# Changing an antibody Fv against a TrkA-N domain-containing protein

Our target is a TrkA-N domain-containing protein from Candidatus Magnetobacterium bavaricum: MLRDKDKNLRIEDVKVPDDITPRTVGSLHLKRYPTCMLLAIKTAQERWIYNPPEHQMINPDDTLIIMTTPGERIELRKIFHLIEPS

Our starting Fv, numbered sequentially along each chain: VH: QVQLQQSGPGLVKPSQTLSLTCGISGDSISSIRNRWNWLRQSPSRGLEWLGRTLVYPIVQNDYAVSMKSRITINPDTSRNQFSLQLNSVTPEDTAVYYCARIRLDEDYSSYGGFDVWGRGTLVTVSS VL: QSVLTQPPSASGTPGQRVTISCSGSSSNFGSSKLNWYQQVPGKPPKLLIYYNDKRASGVSDRFSGSKSGTSASLAISGLQSEDEADYYCEAFVSSLRVIVFGGGTKLTVL

This is the structural model for those sequences.
């Protein structure tokens, strides 16, 4: 695991809620979180999509694998409930 | 202690609009954790979900397929309440009507069941 | 369409274990989370089990839930006379954004 001494980066899971409409990675606007990097999507079928592009679809019950800080993780955990539906 | 308090008339004539209100105490209608629902129950149809609303970030409603043409659910954030309007009622709409809450887990990823219910309102549709 | 099917009745004697089944009509229920409710006459339903197998706050550990594929079960161990009630299963169907209830099971304690 990569560790930045000044940023305290961690790898976190963010589960996609089961009631969302499918949307793209780009629609999350992750650039608003300066220390956030989306590493992978683990699909509900247990398949892995590494380094997903912005047009990659996110589906209900997928899991986002994100490198981020503990502070940003608090907001990222809620992200599907803070943004307008697609 | 979260409580749901229902109000509205118990008798409605056919072809008129059924209107009910559910007041919320101990919780906020604008909570990103919660979905606010209307349901009904009758001997012939059992327990039926009618629809739900959530307020944040914008108002979003989902309705049962059979109800979409007649139903409106409206949140009222200033009064911390939400309403049901069902148009063009018939005697088949006679039922006990409930409001109920579904709440997200603390991880914002999973929905529980209907954990808080109103006491129910019997609405009779009769000429 | 999307239907949850329950037996209309079940029975048991005090102290026994009884199970109530809930079967989904389509593969759409394979990923759904099943919830269970108890309803005593004259009262609203009460949440017993959510997310297939988690007990709601204040619910006795005599109640347990399970799900495999599109089929689910509610189990009541150490059956008591106050368990006599109607029991409903429920699921959210994410592809349709609708909530579906089973027809209910009337449990009689003999």
């Amino acid at each position: 695991m990569l560790r930045d001494k000044d940023k305290n980066l961690r790898i976190e899971d963010v589960k996609v809620p089961d009631d969302i409409t499918p949307r793209t990675v780009g629609s999350l606007h992750l650039k608003r979180y300066p220390t956030c990097m989306l590493l992978a999507i683990k699909t509900a079928q247990e398949r892995w999509i590494y380094n997903p592009p912005e047009h990659q679809m996110i589906n209900p019950d997928d899991t986002l694998i994100i490198m981020t800080t503990p502070g940003e993780r608090i907001e990222l955990r809620k992200i599907f409930h803070l943004i307008e539906p697609s | 202690q979260v409580q749901l308090q229902q109000s509205g008339p118990g008798l409605v004539k056919p072809s008129q609009t059924l209107s009910l209100t559910c007041g919320i105490s101990g919780d906020s209608i604008s909570s990103i954790r919660n979905r606010w629902n209307w349901l009904r129950q009758s001997p012939s149809r059992g327990l039926e979900w009618l629809g739900r609303t959530l307020v944040y970030p914008i108002v979003q409603n989902d309705y049962a397929v059979s109800m979409k043409s007649r139903i409106t659910i409206n949140p009222d954030t200033s009064r911390n309440q939400f309403s049901l309007q069902l148009n063009s009622v018939t005697p088949e709409d006679t039922a006990v009507y409930y409001c109920a809450r579904i709440r997200l887990d603390e991880d914002y990823s999973s929905y529980g069941g209907f954990d808080v219910w109103g006491r129910g309102t019997l609405v009779t549709v009769s000429s | 369409q999307s239907v949850l099917t329950q037996p209309p009745s079940a029975s048991g004697t005090p102290g026994q274990r009884v199970t109530i089944s809930c079967s989904g009509s389509s593969s759409n229920f394979g990923s759904s989370k099943l919830n269970w409710y108890q309803q005593v006459p004259g009262k609203p339903p009460k949440l017993l089990i959510y997310y297939n197998d988690k007990r709601a706050s204040g619910v006795s550990d005599r109640f347990s839930g399970s799900k495999s594929g599109t089929s689910a079960s509610l189990a009541i161990s150490g059956l008591q006379s106050e368990d006599e009630a109607d029991y409903y299963c429920e699921a959210f169907v994410s592809s349709l954004r609708v909530i579906v209830f089973g027809g209910g099971t009337k449990l009689t304690v003999l």

All structures and binding effects here are computed, not measured, and could be mistaken.

## 1. Heavy R52Y/L104F

We begin with the starting design as our reference. Heavy R52, in CDR-H2, forms a salt bridge with target D19, and heavy L104, in CDR-H3, rests against target H81. With both turned aromatic, the mutant is predicted to lose much of its affinity. It has no reliable placement on the target, perhaps because tyrosine cannot replace the charge or phenylalanine is too bulky.

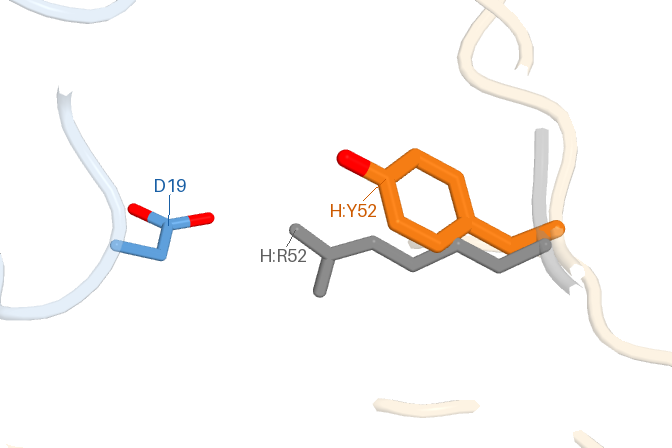
Heavy R52Y near target D19, overlaid on the reference pose, with the old side chain gray, the new one orange and target residues blue. Throughout, dashed lines are the polar contacts of just the one model drawn; the text counts only contacts that most of the models share.

## 2. Heavy D107N/Y111F, light R97G

In CDR-H3, heavy D107 pairs with target R77, while heavy Y111 packs against target D19 and hydrogen-bonds to it. Light R97, in CDR-L3, bonds to that aspartate's backbone. Against the reference, this mutant's computed binding is judged far worse. No dependable pose emerges. Three polar interactions are disturbed together, so we cannot single one out.

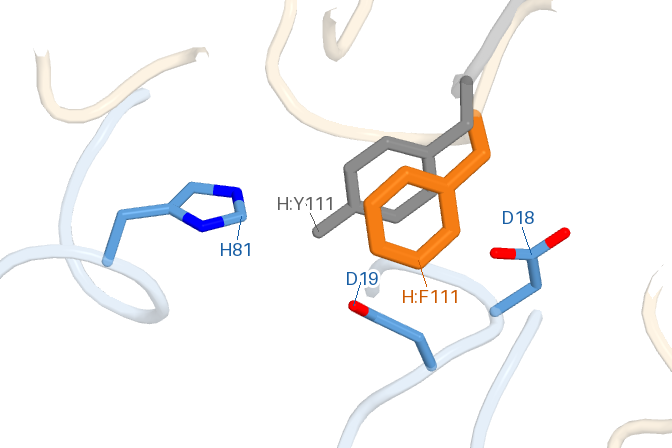
Heavy Y111F overlaid on the reference pose, with target D18, D19 and H81.

## 3. Heavy L104M, light R97V

Here a flexible methionine replaces the leucine touching target H81, and valine replaces the arginine reaching target D19's backbone. Per the model, the pair probably lowers affinity sharply. The pose is uncertain, but valine's side chain cannot donate a hydrogen bond, which may contribute.

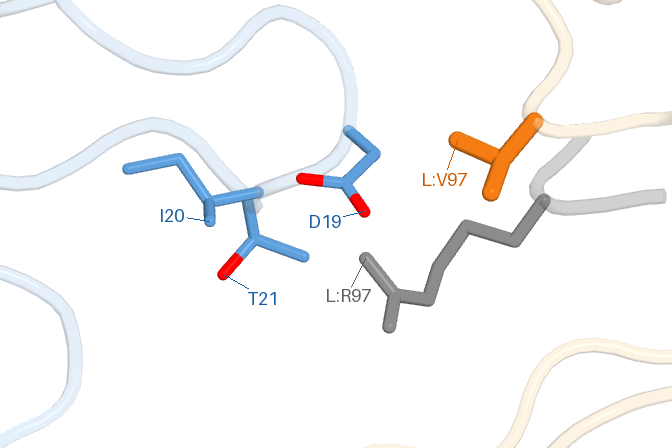
Light R97V with target D19, I20 and T21.

## 4. Heavy P57F/L104F

Heavy P57, in CDR-H2, lies against target I83 and E84, and heavy L104 against target H81. Phenylalanine at both positions is expected to weaken binding greatly. The model finds no convincing complex. Proline constrains a loop's backbone, so we may be loosening the loop as well as crowding the interface.

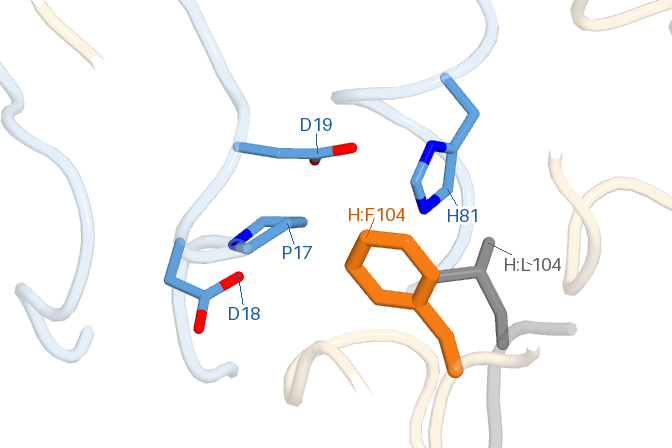
Heavy L104F with target P17, D18, D19 and H81.

## 5. Heavy Y108K/Y111F, light K33Y

Heavy Y108 leans on target K78 and H81, bonding to the latter through its backbone. Heavy Y111 bonds to target D19, and light K33, in CDR-L1, pairs with target D61. The prediction places this mutant far below the reference, without a trustworthy pose. Plausibly, a lysine is unwelcome beside target K78, and the light-chain change also removes a charge pair.

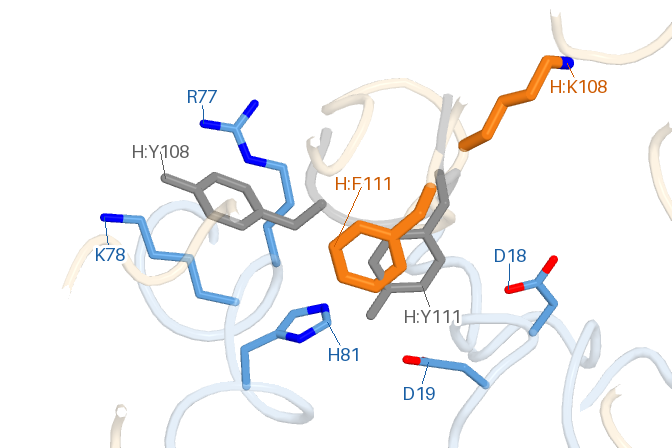
Heavy Y108K/Y111F overlaid on the reference pose, with target D18, D19, R77, K78 and H81.

## 6. Heavy S109W, light F92Y

Heavy S109 sits against target K15, and light F92, in CDR-L3, covers target D18 and D19. The mutant is predicted to bind much more weakly. Its placement is unresolved. Tyrosine adds just a hydroxyl, so the jump from serine to tryptophan is the likelier, though unproven, problem.

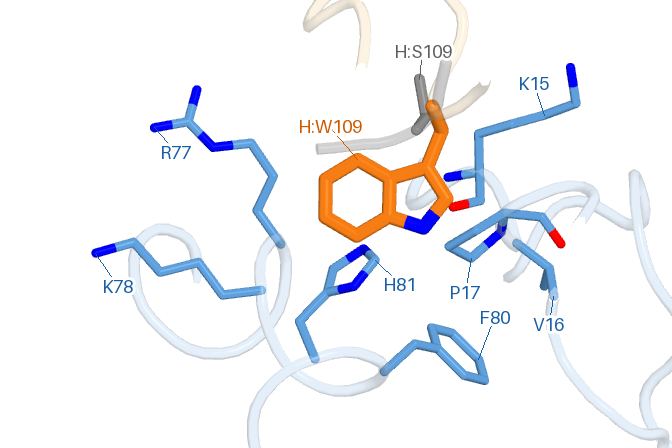
Heavy S109W overlaid on the reference pose, with target K15, V16, P17, R77, K78, F80 and H81.

## 7. Heavy I58Y, light R97S

Heavy I58, in CDR-H2, contacts target E84 and P85, while light R97 bonds to target D19's backbone. Modelled binding comes out far worse than the reference's. We get no credible pose. Serine may be too short to reach the target backbone, or tyrosine may fit poorly where isoleucine sat.

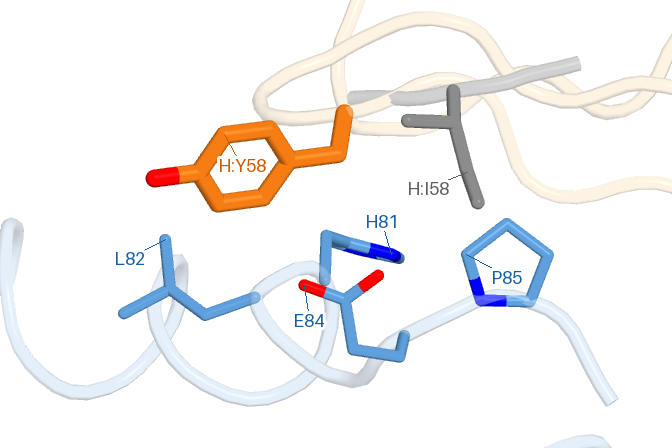
Heavy I58Y with target H81, L82, E84 and P85.

## 8. Heavy Y56D/Y111F, light Y51L

Heavy Y56, in CDR-H2, touches target L82, and heavy Y111 bonds to target D19. Light Y51, in CDR-L2, makes no consistent contact. According to the model, these changes probably cut affinity severely. The complex is too uncertain to read, although an added aspartate might sit badly near a target surface with several acidic residues.

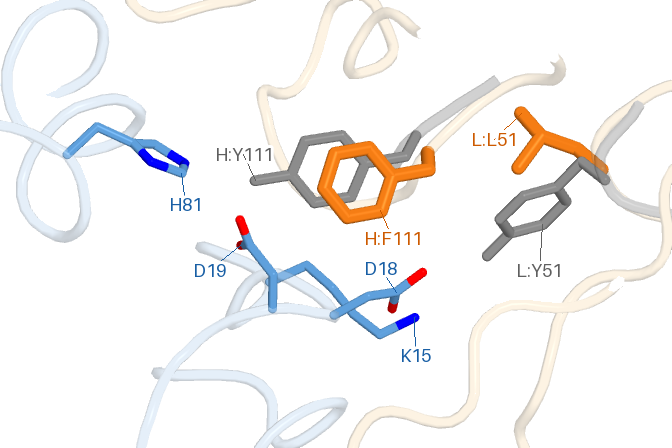
Heavy Y111F and light Y51L with target K15, D18, D19 and H81.

## 9. Heavy R35K/I58V/E106L

Heavy R35, in CDR-H1, hydrogen-bonds to target H81. Heavy I58 meets target E84 and P85, and heavy E106, in CDR-H3, grazes target R77. We expect this combination to weaken binding substantially. No firm pose is found. Lysine keeps arginine's charge but not its reach or bonding geometry, which is one possible explanation.

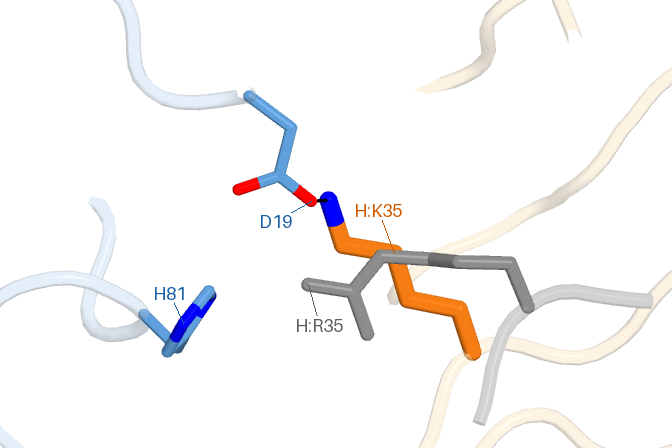
Heavy R35K with target D19 and H81.

## 10. Heavy Y56K, light R97Q

Heavy Y56 rests on target L82, and light R97 bonds to target D19's backbone. The prediction puts this mutant far above the reference, so we carry both changes forward.

Light Q97 now bonds to the backbone of target D18 and packs against D19, while heavy K56 only brushes target H81. The surroundings rearrange too. Heavy Q60 leaves target P85 for the D19 backbone, heavy P57 gains target H81, and light S94 bonds to target D61. Heavy R52 loses its salt bridge, and heavy L104 its H81 contact.

Glutamine may offer the reach and hydrogen bonding that glycine, valine and serine could not. But the changes arrive together, and the benefit could lie in the overall resettling.

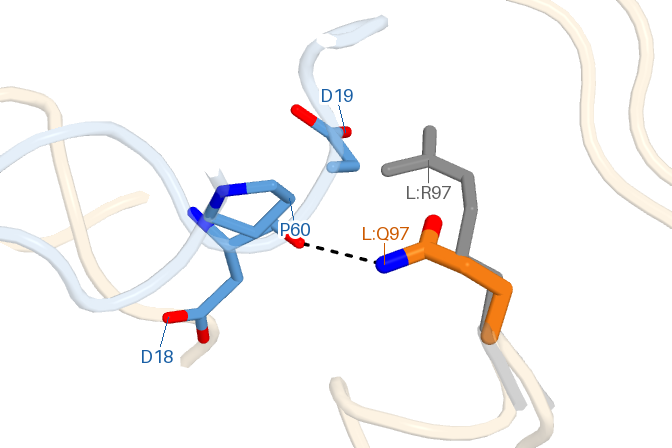
Light R97Q with target D18, D19 and P60, the old binder overlaid on the new pose.

## 11. Heavy R35Q, light S94R

In our new reference, heavy R35 forms a salt bridge with target D19 and bonds to H81. Light S94, in CDR-L3, touches target D18 and bonds to D61. This mutant is predicted to give up a great deal of affinity, and it finds no reliable pose. Glutamine cannot keep the salt bridge, and an arginine added elsewhere apparently does not compensate.

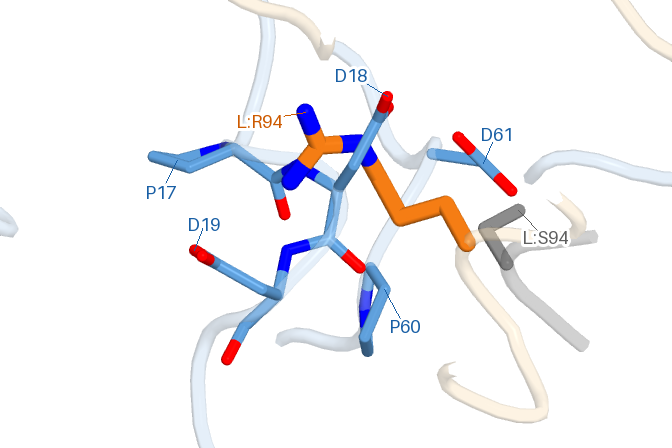
Light S94R overlaid on the reference pose, with target P17, D18, D19, P60 and D61.

## 12. Heavy S110G/Y111R

Heavy S110 skims target K15 and D18. Heavy Y111 bonds to target D18 through its backbone, and both packs on and bonds to D19. Computed binding is judged far worse.

Heavy G110 makes no steady contact, and heavy R111 hardly reaches target D18. Heavy R52 regains its salt bridge, but heavy D107 loses its own with target R77, and heavy S109 loses a backbone bond to target D18. CDR-H3 seems to loosen, despite a charge that should suit aspartates.

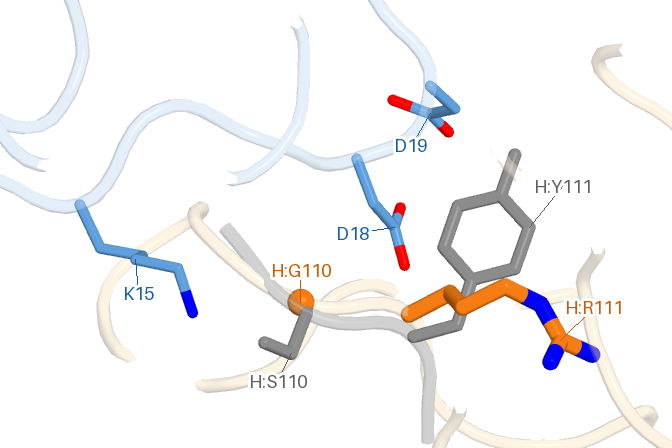
Heavy S110G/Y111R with target K15, D18 and D19.

## 13. Heavy I32P/P57I, light L96R

Heavy I32, in CDR-H1, nestles against target K78, H81 and L82, and heavy P57 against target H81, I83 and E84. Light L96, in CDR-L3, has no lasting contact. Per the model, affinity probably falls steeply. The pose is undetermined, but adding one proline and removing another could reshape both loops facing the target's helix.

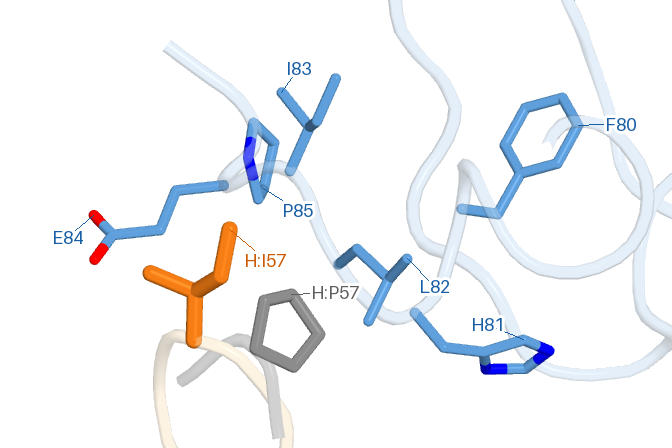
Heavy P57I overlaid on the reference pose, with target residues F80 through P85.

## 14. Heavy P57E/Y111S

Heavy P57 lies along target H81, I83 and E84, while heavy Y111 holds target D18 and D19. These changes are expected to weaken binding markedly.

Heavy E57 merely grazes target L82, and heavy S111 bonds to target D18 without packing on D19. Heavy K56 and L104 pick up target H81, and heavy R52 bonds to target D19's backbone, but heavy Q60 and light S94 lose their bonds to target D19 and D61. Lost packing at both changed positions is a reasonable explanation.

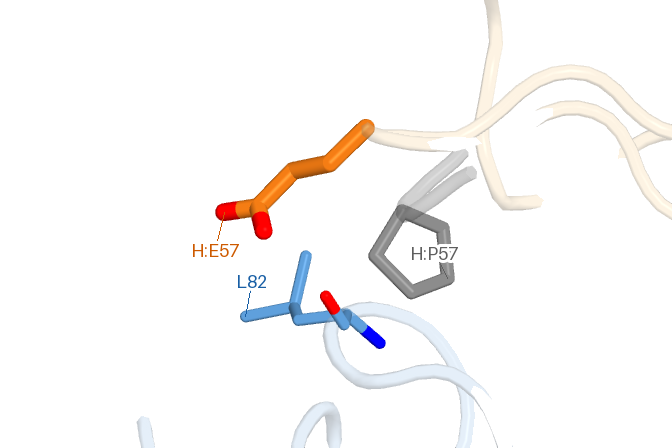
Heavy P57E with target L82, the old binder overlaid on the new pose.

## 15. Heavy S109K, light F92K

Heavy S109 touches target K15 and shares a backbone-to-backbone hydrogen bond with D18. Light F92 packs against that same aspartate. The double lysine mutant's predicted binding falls far below the reference's. No pose is convincing. One lysine may be repelled by target K15, while the other gives up an aromatic surface.

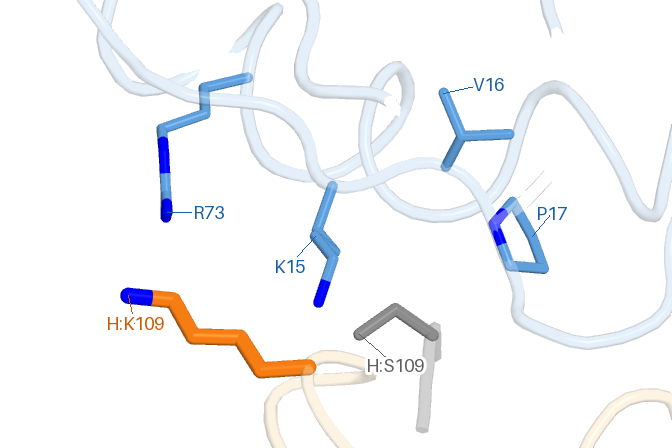
Heavy S109K overlaid on the reference pose, with target K15, V16, P17 and R73.

## 16. Heavy L54F/Y111I, light S94H

Heavy L54, in CDR-H2, only just reaches target D19. Heavy Y111 engages target D18 and D19, and light S94 touches target D18 and bonds to D61. This mutant is predicted to gain affinity, and it becomes our reference.

Heavy F54 now packs on target D19. Heavy I111 gives up the tyrosine's hydrogen bond, but keeps the backbone bond to target D18 and packs on both aspartates. Light H94 bonds to target D18 instead of D61. Heavy R52 packs on target D19 and recovers its salt bridge, while heavy R35 releases target H81.

A closer fit around the two aspartates probably explains the gain, though no single change can claim it. The tyrosine hydroxyl is apparently dispensable here, so its loss need not explain the heavy Y111F mutants.

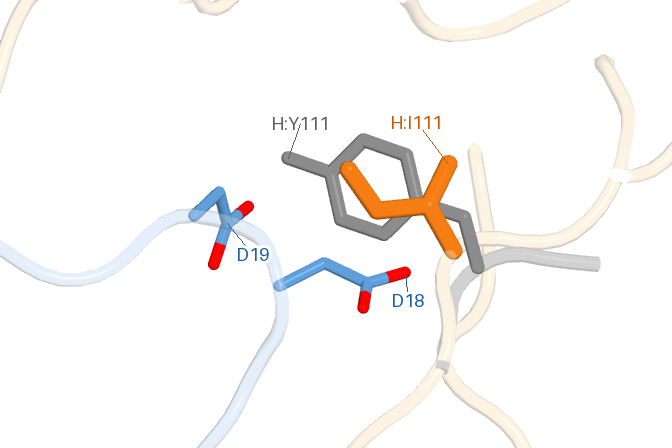
Heavy Y111I with target D18 and D19.

## 17. Heavy R52D/F54R, light Q97Y

Heavy R52 and F54 both press on target D19, the arginine also forming a salt bridge. Light Q97 bonds to target D18's backbone. Compared with the reference, modelled binding is far worse. There is no dependable pose. Placing aspartate opposite aspartate likely turns attraction into repulsion, although the other changes may also hurt.

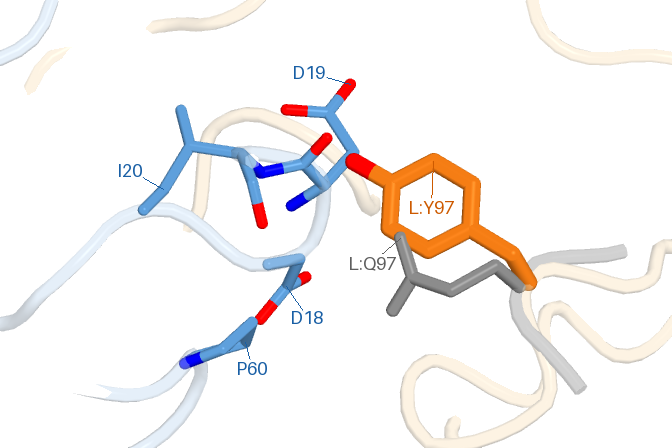
Light Q97Y overlaid on the reference pose, with target D18, D19, I20 and P60.

## 18. Heavy R35Y/R52H/S109M

Heavy R35 and R52 each form a salt bridge with target D19, and heavy S109 contacts target K15 and the D18 backbone. The model suggests a large drop in affinity, with no settled pose. Tyrosine and a mostly neutral histidine probably cannot replace those charges, and methionine may crowd the serine's site.

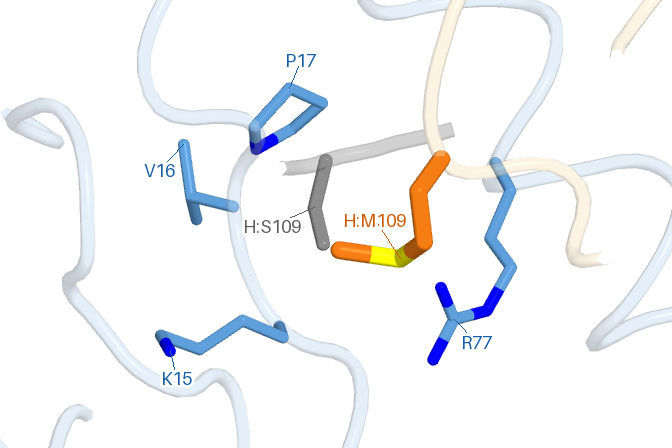
Heavy S109M with target K15, V16, P17 and R77.

## What the predictions favor

Our best design is mutant 16, carrying heavy L54F/Y56K/Y111I and light S94H/R97Q: VH: QVQLQQSGPGLVKPSQTLSLTCGISGDSISSIRNRWNWLRQSPSRGLEWLGRTFVKPIVQNDYAVSMKSRITINPDTSRNQFSLQLNSVTPEDTAVYYCARIRLDEDYSSIGGFDVWGRGTLVTVSS VL: QSVLTQPPSASGTPGQRVTISCSGSSSNFGSSKLNWYQQVPGKPPKLLIYYNDKRASGVSDRFSGSKSGTSASLAISGLQSEDEADYYCEAFVHSLQVIVFGGGTKLTVL

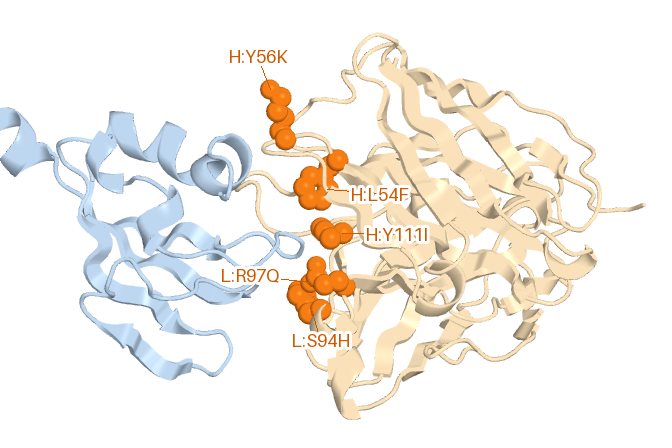
The final complex, with the target pale blue, the binder pale orange and side chains that differ from the start as orange spheres.

Its predicted binding is far better than the starting design's, though the modelled interface is only moderately certain. Every mutant combines changes, so lessons about individual positions remain inferences.

The predictions favor surrounding target D18 and D19. Arginines at heavy 35 and 52 supply charge, and heavy F54, heavy I111 and light F92 supply hydrophobic packing. Light H94, light Q97, heavy Q60 and the CDR-H3 backbone add hydrogen bonds.

Along target R77 to P85, they favor an acidic heavy D107 opposite R77, with packing from heavy I32, P57, I58 and Y108. Beside target K15, they favor the small serines at heavy 109 and 110.

They argue against removing either arginine facing target D19, replacing heavy P57, enlarging heavy 109, or putting glycine, valine, serine or tyrosine at light 97. Above all, they discourage trading packing for positive charge at heavy 111 or light 92 simply because the target loop is acidic.